# Reading substitutions in a nanobody against a phage head closure protein

The target, a phage head closure protein from Variovorax: MRAGALRRRVTLQSRSTDRDAYGQQSNVWTDYMTEVPADVQSLTGRALEVAQSVYSEVSHLIVVRYSDLLSDPAKVATLRAVYVNGGTTRYFNIGAAINVDEFNREINLYASEGLNRG

The starting binder, a 124-residue nanobody: QVQLVESGGGLVQPGGSLRLSCAASGFSSSGLLMGWFRQDPGKEREFVAALELIFERTAYADSVKGRFTISRDNAKNTLYLQMNNPKPEDTAVYYCARARGSSGSYRPSSYGYWGQGTQVTVSS

Modelled complex:
Amino acid sequence: MRAGALRRRVTLQSRSTDRDAYGQQSNVWTDYMTEVPADVQSLTGRALEVAQSVYSEVSHLIVVRYSDLLSDPAKVATLRAVYVNGGTTRYFNIGAAINVDEFNREINLYASEGLNRG
Amino acid sequence: QVQLVESGGGLVQPGGSLRLSCAASGFSSSGLLMGWFRQDPGKEREFVAALELIFERTAYADSVKGRFTISRDNAKNTLYLQMNNPKPEDTAVYYCARARGSSGSYRPSSYGYWGQGTQVTVSS
Repeated sequence: MRAGALRRRVTLQSRSTDRDAYGQQSNVWTDYMTEVPADVQSLTGRALEVAQSVYSEVSHLIVVRYSDLLSDPAKVATLRAVYVNGGTTRYFNIGAAINVDEFNREINLYASEGLNRG
Repeated sequence: QVQLVESGGGLVQPGGSLRLSCAASGFSSSGLLMGWFRQDPGKEREFVAALELIFERTAYADSVKGRFTISRDNAKNTLYLQMNNPKPEDTAVYYCARARGSSGSYRPSSYGYWGQGTQVTVSS
């Protein structure tokens, strides 16, 4: 059994690149899935080393439950995760989404923590 | 450039064992997911097993769970499939695959690099 339940909540957002009139800009982030149960953890040690060999900016693993809206890992890797904890808002750029076994009900999101670039 | 070369296929009797190897070369910053698939003529490729490289998590198709084991030798950059207690229905061409990008799933469309395949035949 994986340690820890999905006890945190994140909002997954997608970037709009070609909106529209009235000043709606190409870099606007809009909600894709809200209040998503998640586990948010820092990567350390060997796991960090292996992850950085493929995705050098990676710092965190975010685990979420599978859903049909997350079925395409390539799409998921374009999202960001917004995590509000104790009044602090943290942003995670998702660089890789791994769904090794849809029957395991979870997706691993490998992410870098950064400033809001929205 | 990325190459995957399978070996170790052949004829095996039911109840025996066979170990497939997949030597990987040319990888620079390619994906975090490797897997084994199999295919009968005229059918789509079927998922067999996958290995996620960061935590070495594994997944198996129900039809092989408990009999097959996926593993990797990091020093040799080689992926293995240990096939214990094979059955006639395991007869197929087995392919090694690796995800092209950093993301992936168990679906064949997530894999951009494929080997040429190695035939496994389980006699009755």

The binder's CDR2 loop meets a largely hydrophobic target surface that includes Leu43, Ala47, Ala51, Leu61 and Tyr110. CDR1 touches the target's Val54 and Val100, while CDR3 hydrogen-bonds to the target backbone at Ala97 and Asn99. Numbering is sequential along each chain, without an antibody scheme.

All structures and binding effects here are computed predictions, not laboratory measurements. Each variant is compared with the working design, the best so far.

## S28E

Problem: The binder's Ser28, in CDR1, grazes the target's Ser53. Briefly, what does S28E do to predicted binding?

Solution: It improves it, and S28E is kept. Glu28 has no steady target contact, although the binder's Leu33 now packs against the target's Ile98. The contacts leave the cause unclear.

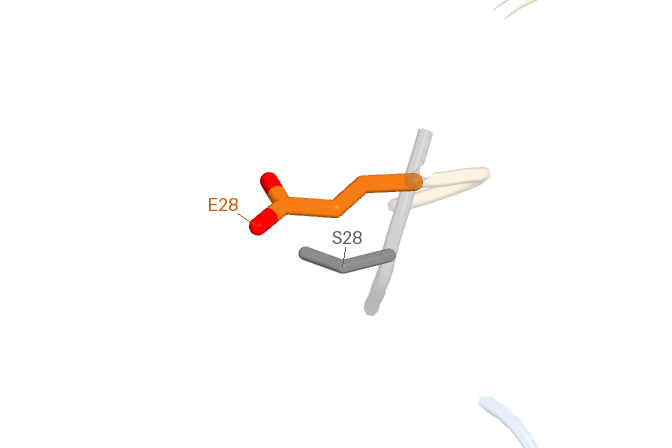
S28E, with no target residue near enough to draw; close-ups show old side chains in gray, new ones in orange and target residues in blue. These views use one predicted model apiece and draw its polar contacts as dashes; only those that persist from model to model count as bonds in the text.

## I54V

Problem: The binder's Ile54, in CDR2, rests against the target's Ala47, Ala51 and Tyr110. Before ordering I54V, should we expect it to hurt binding?

Solution: No, it is predicted to help, and it is carried forward. Valine keeps all three partners, and the pose shifts. The binder's Leu32 gains the target's Tyr55 and Tyr110 but loses Ile98, while the binder's Glu52 trades Ile98 for Val100. One carbon fewer may let the loop seat more comfortably.

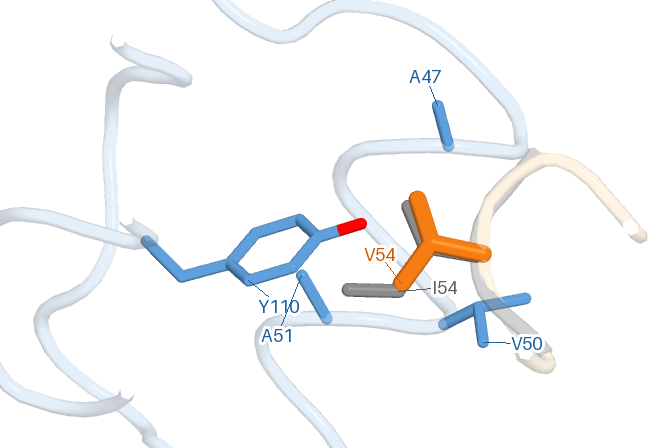
I54V beside the target's Ala47, Val50, Ala51 and Tyr110.

## R57I

Problem: The binder's Arg57, in CDR2, lies against the target's Met1. Is the modelled binder improved by R57I?

Solution: It appears not; little changes, and the working design stands. Ile57 and the binder's Leu33 gain the target's Val100, while the binder's Ser102 loses its packing on Ala97. These changes may cancel.

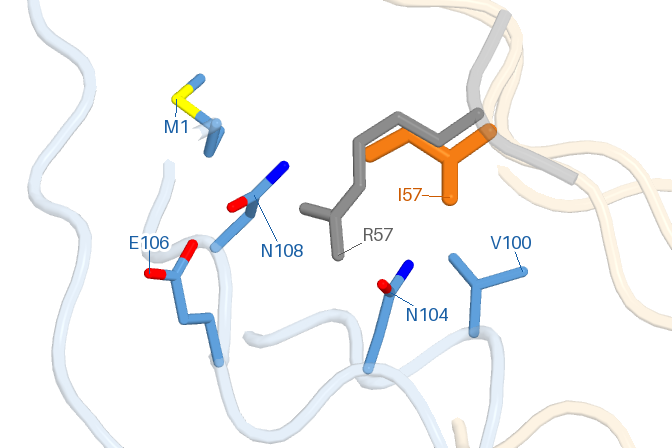
R57I with the target's Met1, Val100, Asn104, Glu106 and Asn108.

## G104S

Problem: The binder's Gly104, in CDR3, only brushes the target's Pro73 and Asn99. Does G104S improve predicted binding?

Solution: Yes, and it joins the working design. Serine touches the same residues just as lightly, and the binder's Leu32 regains the target's Ile98. Serine allows fewer backbone conformations than glycine, so it may steady this loop.

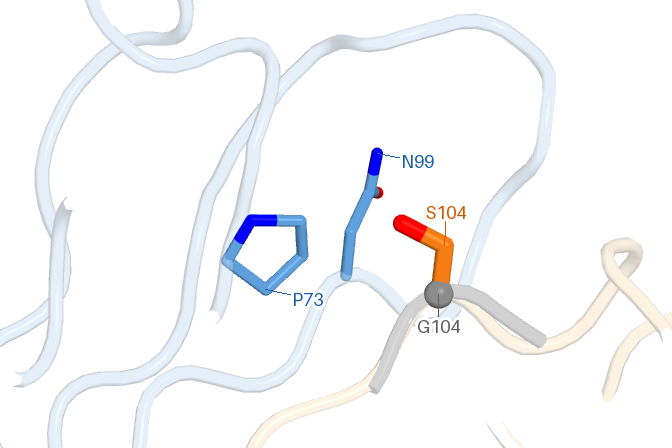
G104S near the target's Pro73 and Asn99.

## V54M

Problem: The binder's Val54 sits against the target's Ala47, Ala51 and Tyr110. In short, how does V54M affect computed binding?

Solution: It impairs it severely, so valine stays. The variant has no reliable placement on the target. With valine ahead of isoleucine and methionine far behind, this spot probably suits a short, branched side chain.

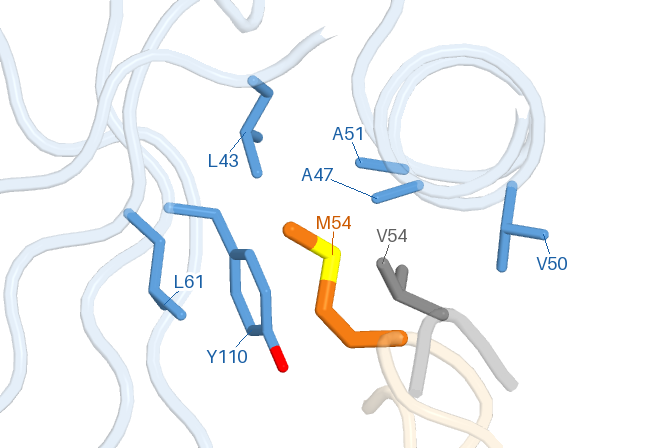
V54M among the target's Leu43, Ala47, Val50, Ala51, Leu61 and Tyr110.

## S104G and S105T

Problem: The binder's Ser104 skims the target's Pro73 and Asn99. Its neighbor Ser105 hydrogen-bonds to the target backbone at Asn99 and Val100 and packs against Val100. Would ordering S104G with S105T cost predicted binding?

Solution: Yes, it suffers, and both serines remain. Gly104 keeps the light contacts, but Thr105 merely grazes Asn99, without the hydrogen bonds. The binder's Leu32 also loses the target's Ile98. Those lost bonds plausibly matter, but this variant cannot separate the two substitutions.

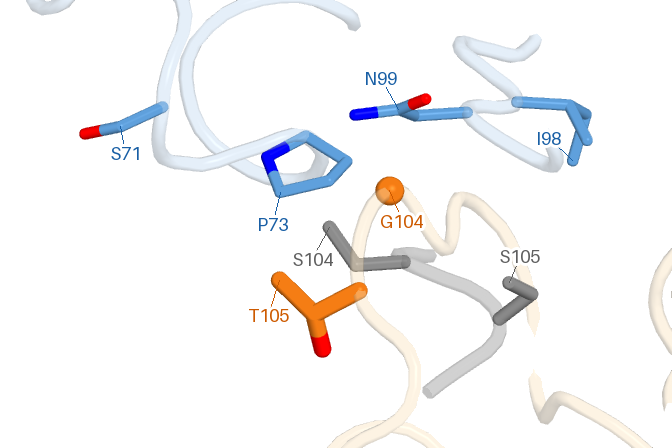
S104G and S105T, with the old binder laid onto the new pose, near the target's Ser71, Pro73, Ile98 and Asn99.

## E52I

Problem: The binder's Glu52, in CDR2, packs against the target's Val100 and Tyr110 and hydrogen-bonds to that tyrosine. Is the binder improved by E52I?

Solution: It appears not; predicted binding worsens sharply, and the substitution is dropped. No trustworthy complex emerges. Isoleucine's side chain cannot accept a hydrogen bond, which suggests that this polar link matters even in hydrophobic surroundings.

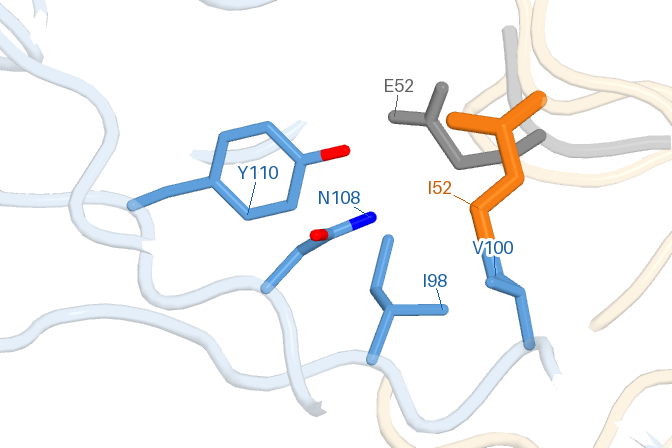
E52I with the target's Ile98, Val100, Asn108 and Tyr110.

## L33W

Problem: The binder's Leu33, in CDR1, leans on the target's Ile98. Does L33W improve modelled binding?

Solution: No, it makes it much worse, so leucine stays. The binder's position on the target becomes uncertain. Tryptophan is also hydrophobic, but its rigid double ring is probably too bulky here.

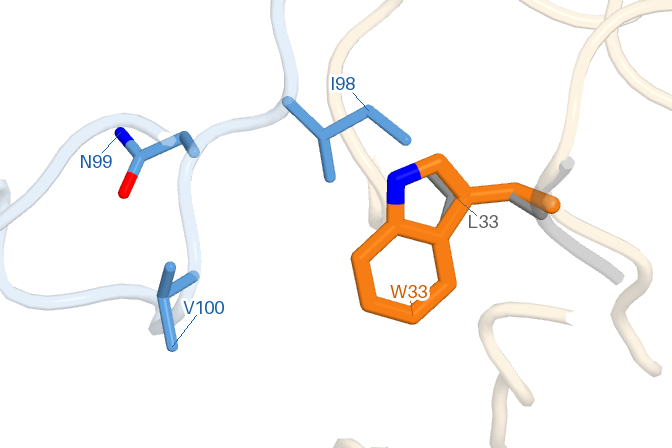
L33W beside the target's Ile98, Asn99 and Val100.

## T58D

Problem: The binder's Thr58, in CDR2, makes slight contact with the target's Val100. Briefly, what is the predicted effect of T58D?

Solution: Essentially none, and it is not kept. Asp58 has no lasting target contact, so the position probably contributes little to the interface.

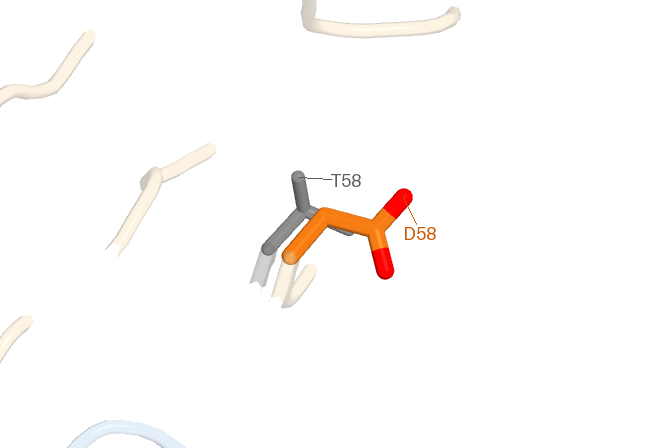
T58D, with no target residue close enough to draw.

## L32V and R98I

Problem: The binder's Leu32, in CDR1, contacts the target's Val54, Tyr55, Ile98 and Tyr110. The binder's Arg98, in CDR3, just reaches the target's Val54. Before L32V and R98I go on the order sheet, are they expected to hurt binding?

Solution: Yes, badly, and both are discarded. The variant has no convincing bound arrangement. Valine may be too short to span leucine's four partners, or losing arginine may disturb CDR3; neither substitution is tested alone.

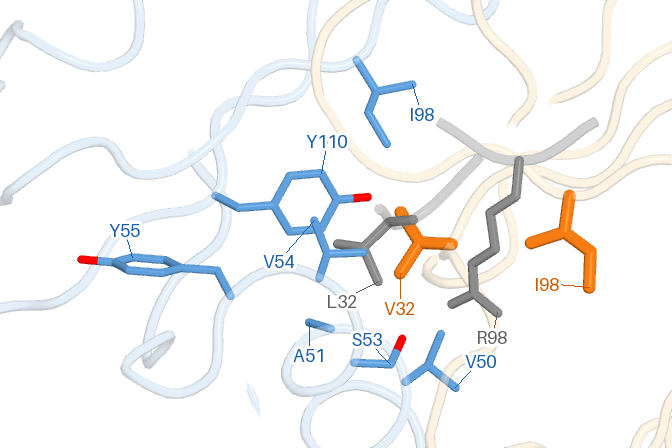
L32V and R98I with the target's Val50, Ala51, Ser53, Val54, Tyr55, Ile98 and Tyr110.

## R57I and S110D

Problem: The binder's Arg57 now brushes the target's Val100, Glu106 and Asn108, while the binder's Ser110, in CDR3, has no steady target contact. Is the modelled binder improved by R57I with S110D?

Solution: It appears so, and both enter the working design. Ile57 packs against the target's Val100, a natural hydrophobic pairing, while Asp110 still has no consistent partner. R57I alone was neutral, but that was before G104S, so neither substitution can take sole credit.

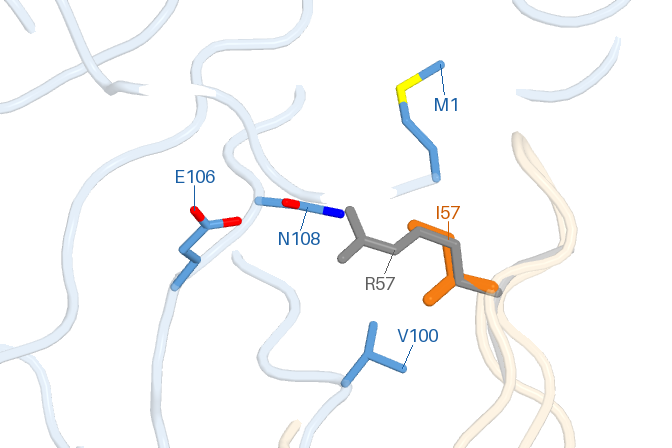
R57I with the target's Met1, Val100, Glu106 and Asn108.

## Y106L

Problem: The binder's Tyr106, in CDR3, lies against the target's Glu102 and hydrogen-bonds to the target's Asn104. Does Y106L improve predicted binding?

Solution: No, it makes it far worse, and tyrosine is retained. Leu106 packs against the target's Val100 instead. Despite some added packing nearby, the binder's Ser102, Ser103 and Ser105 lose hydrogen bonds to the target backbone at Ala97, Asn99 and Val100, respectively. The tyrosine's ring and hydroxyl may hold the whole loop in register.

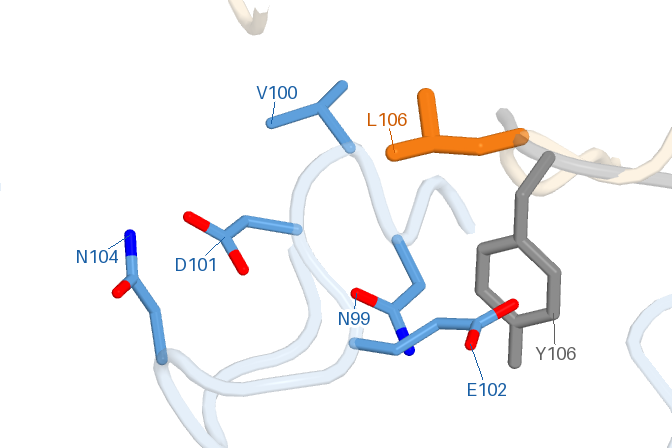
Y106L with the target's Asn99, Val100, Asp101, Glu102 and Asn104.

## S103G and S104G

Problem: The binder's Ser103 forms backbone-to-backbone hydrogen bonds with the target's Ala97 and Asn99, and the binder's Ser104 lightly touches Pro73 and Asn99. In brief, what do S103G and S104G do to computed binding?

Solution: They have little effect, so the working design is unchanged. Gly103 makes only glancing contacts, while Gly104 takes over both bonds. The binder's Ser102 loses its hold on the target's Ala97, but CDR1 and CDR2 gain packing. The flexible loop seems to find a comparable fit by slipping one residue along.

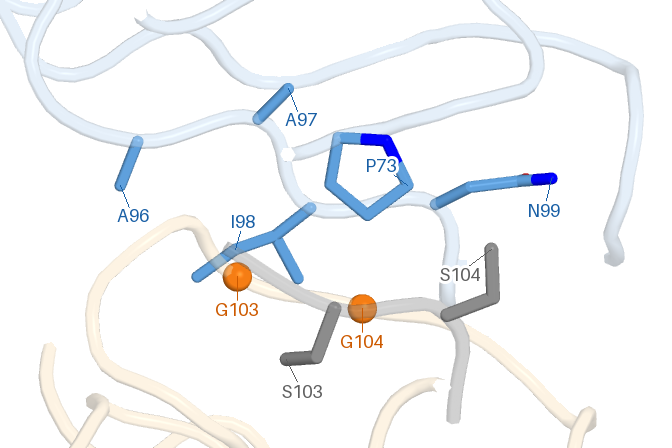
S103G and S104G beside the target's Pro73, Ala96, Ala97, Ile98 and Asn99.

## S104G

Problem: The binder's Ser104 still only grazes the target's Pro73 and Asn99. If we order S104G alone, should we expect weaker binding?

Solution: Yes, predicted binding suffers, and serine stays. Gly104 gains a backbone hydrogen bond with the target's Asn99, so the contacts do not explain the decline. Serine may help shape the loop, with glycine matching it only when a second glycine at 103 permits a different fit.

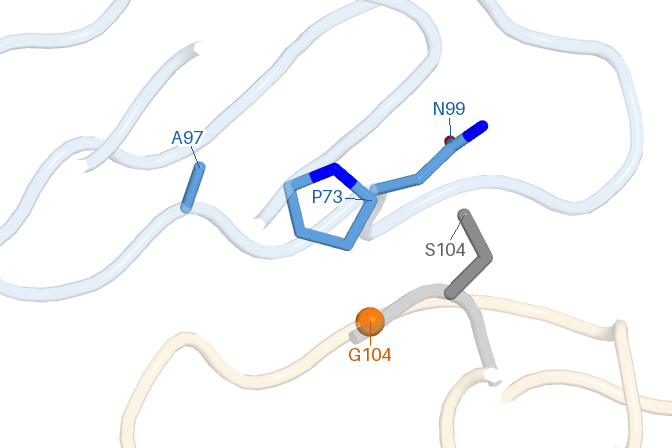
S104G near the target's Pro73, Ala97 and Asn99.

## I57L

Problem: The binder's Ile57 rests on the target's Val100. Is the binder improved by I57L?

Solution: It appears not; predicted binding is about the same, and isoleucine remains. Leu57 keeps that contact, and the binder's Arg107 gains a hydrogen bond to the target backbone at Ser71. The spot seems to accept either hydrophobic shape.

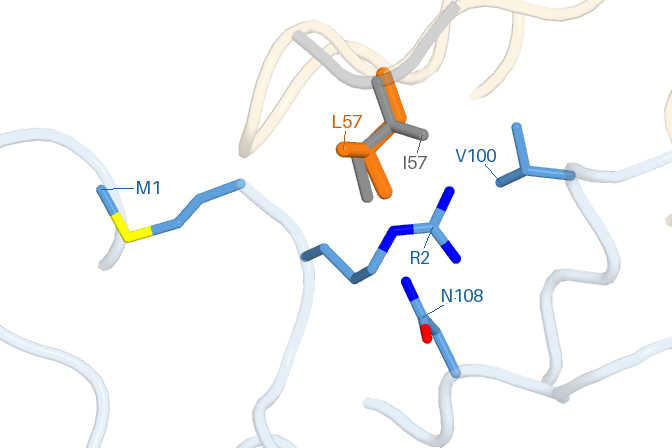
I57L with the target's Met1, Arg2, Val100 and Asn108.

## What this target wants

The best design carries S28E, I54V, R57I, G104S and S110D. It is predicted to bind far better than the starting nanobody, with a confidently modelled interface.

Its sequence: QVQLVESGGGLVQPGGSLRLSCAASGFESSGLLMGWFRQDPGKEREFVAALELVFEITAYADSVKGRFTISRDNAKNTLYLQMNNPKPEDTAVYYCARARGSSSSYRPSDYGYWGQGTQVTVSS

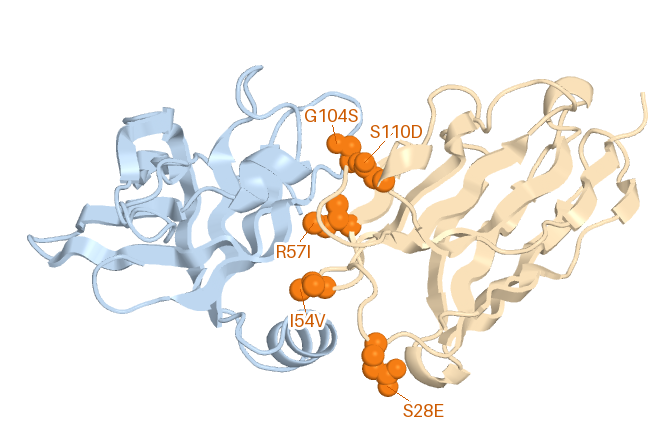
The final complex, with the target in pale blue, the binder in pale orange and side chains that differ from the start as orange spheres.

The predictions favor closely fitted hydrophobic side chains in CDR1 and CDR2. The binder's Val54 suits the target's Ala47, Ala51 and Tyr110, beside the binder's Phe55, never varied, which covers Leu43, Ala47 and Leu61. The binder's Leu32 spans the target's Val54, Tyr55 and Tyr110, and its Leu33 meets Ile98. Either isoleucine or leucine at binder position 57 can cover the target's Val100.

They also favor specific polar links. The binder's Glu52 hydrogen-bonds to the target's Tyr110, and its Tyr106 to the target's Asn104. In CDR3, serines 102, 103 and 105 bond to the target backbone at Ala97, Asn99 and Val100, with Ser104 perhaps steadying them. The binder's Arg107 adds a salt bridge to the target's Asp72.

On these predictions, avoid extra length or bulk at binder positions 54 and 33, aliphatic replacements for Glu52 or Tyr106, a lone glycine substitution at 104, and the pairing of L32V with R98I.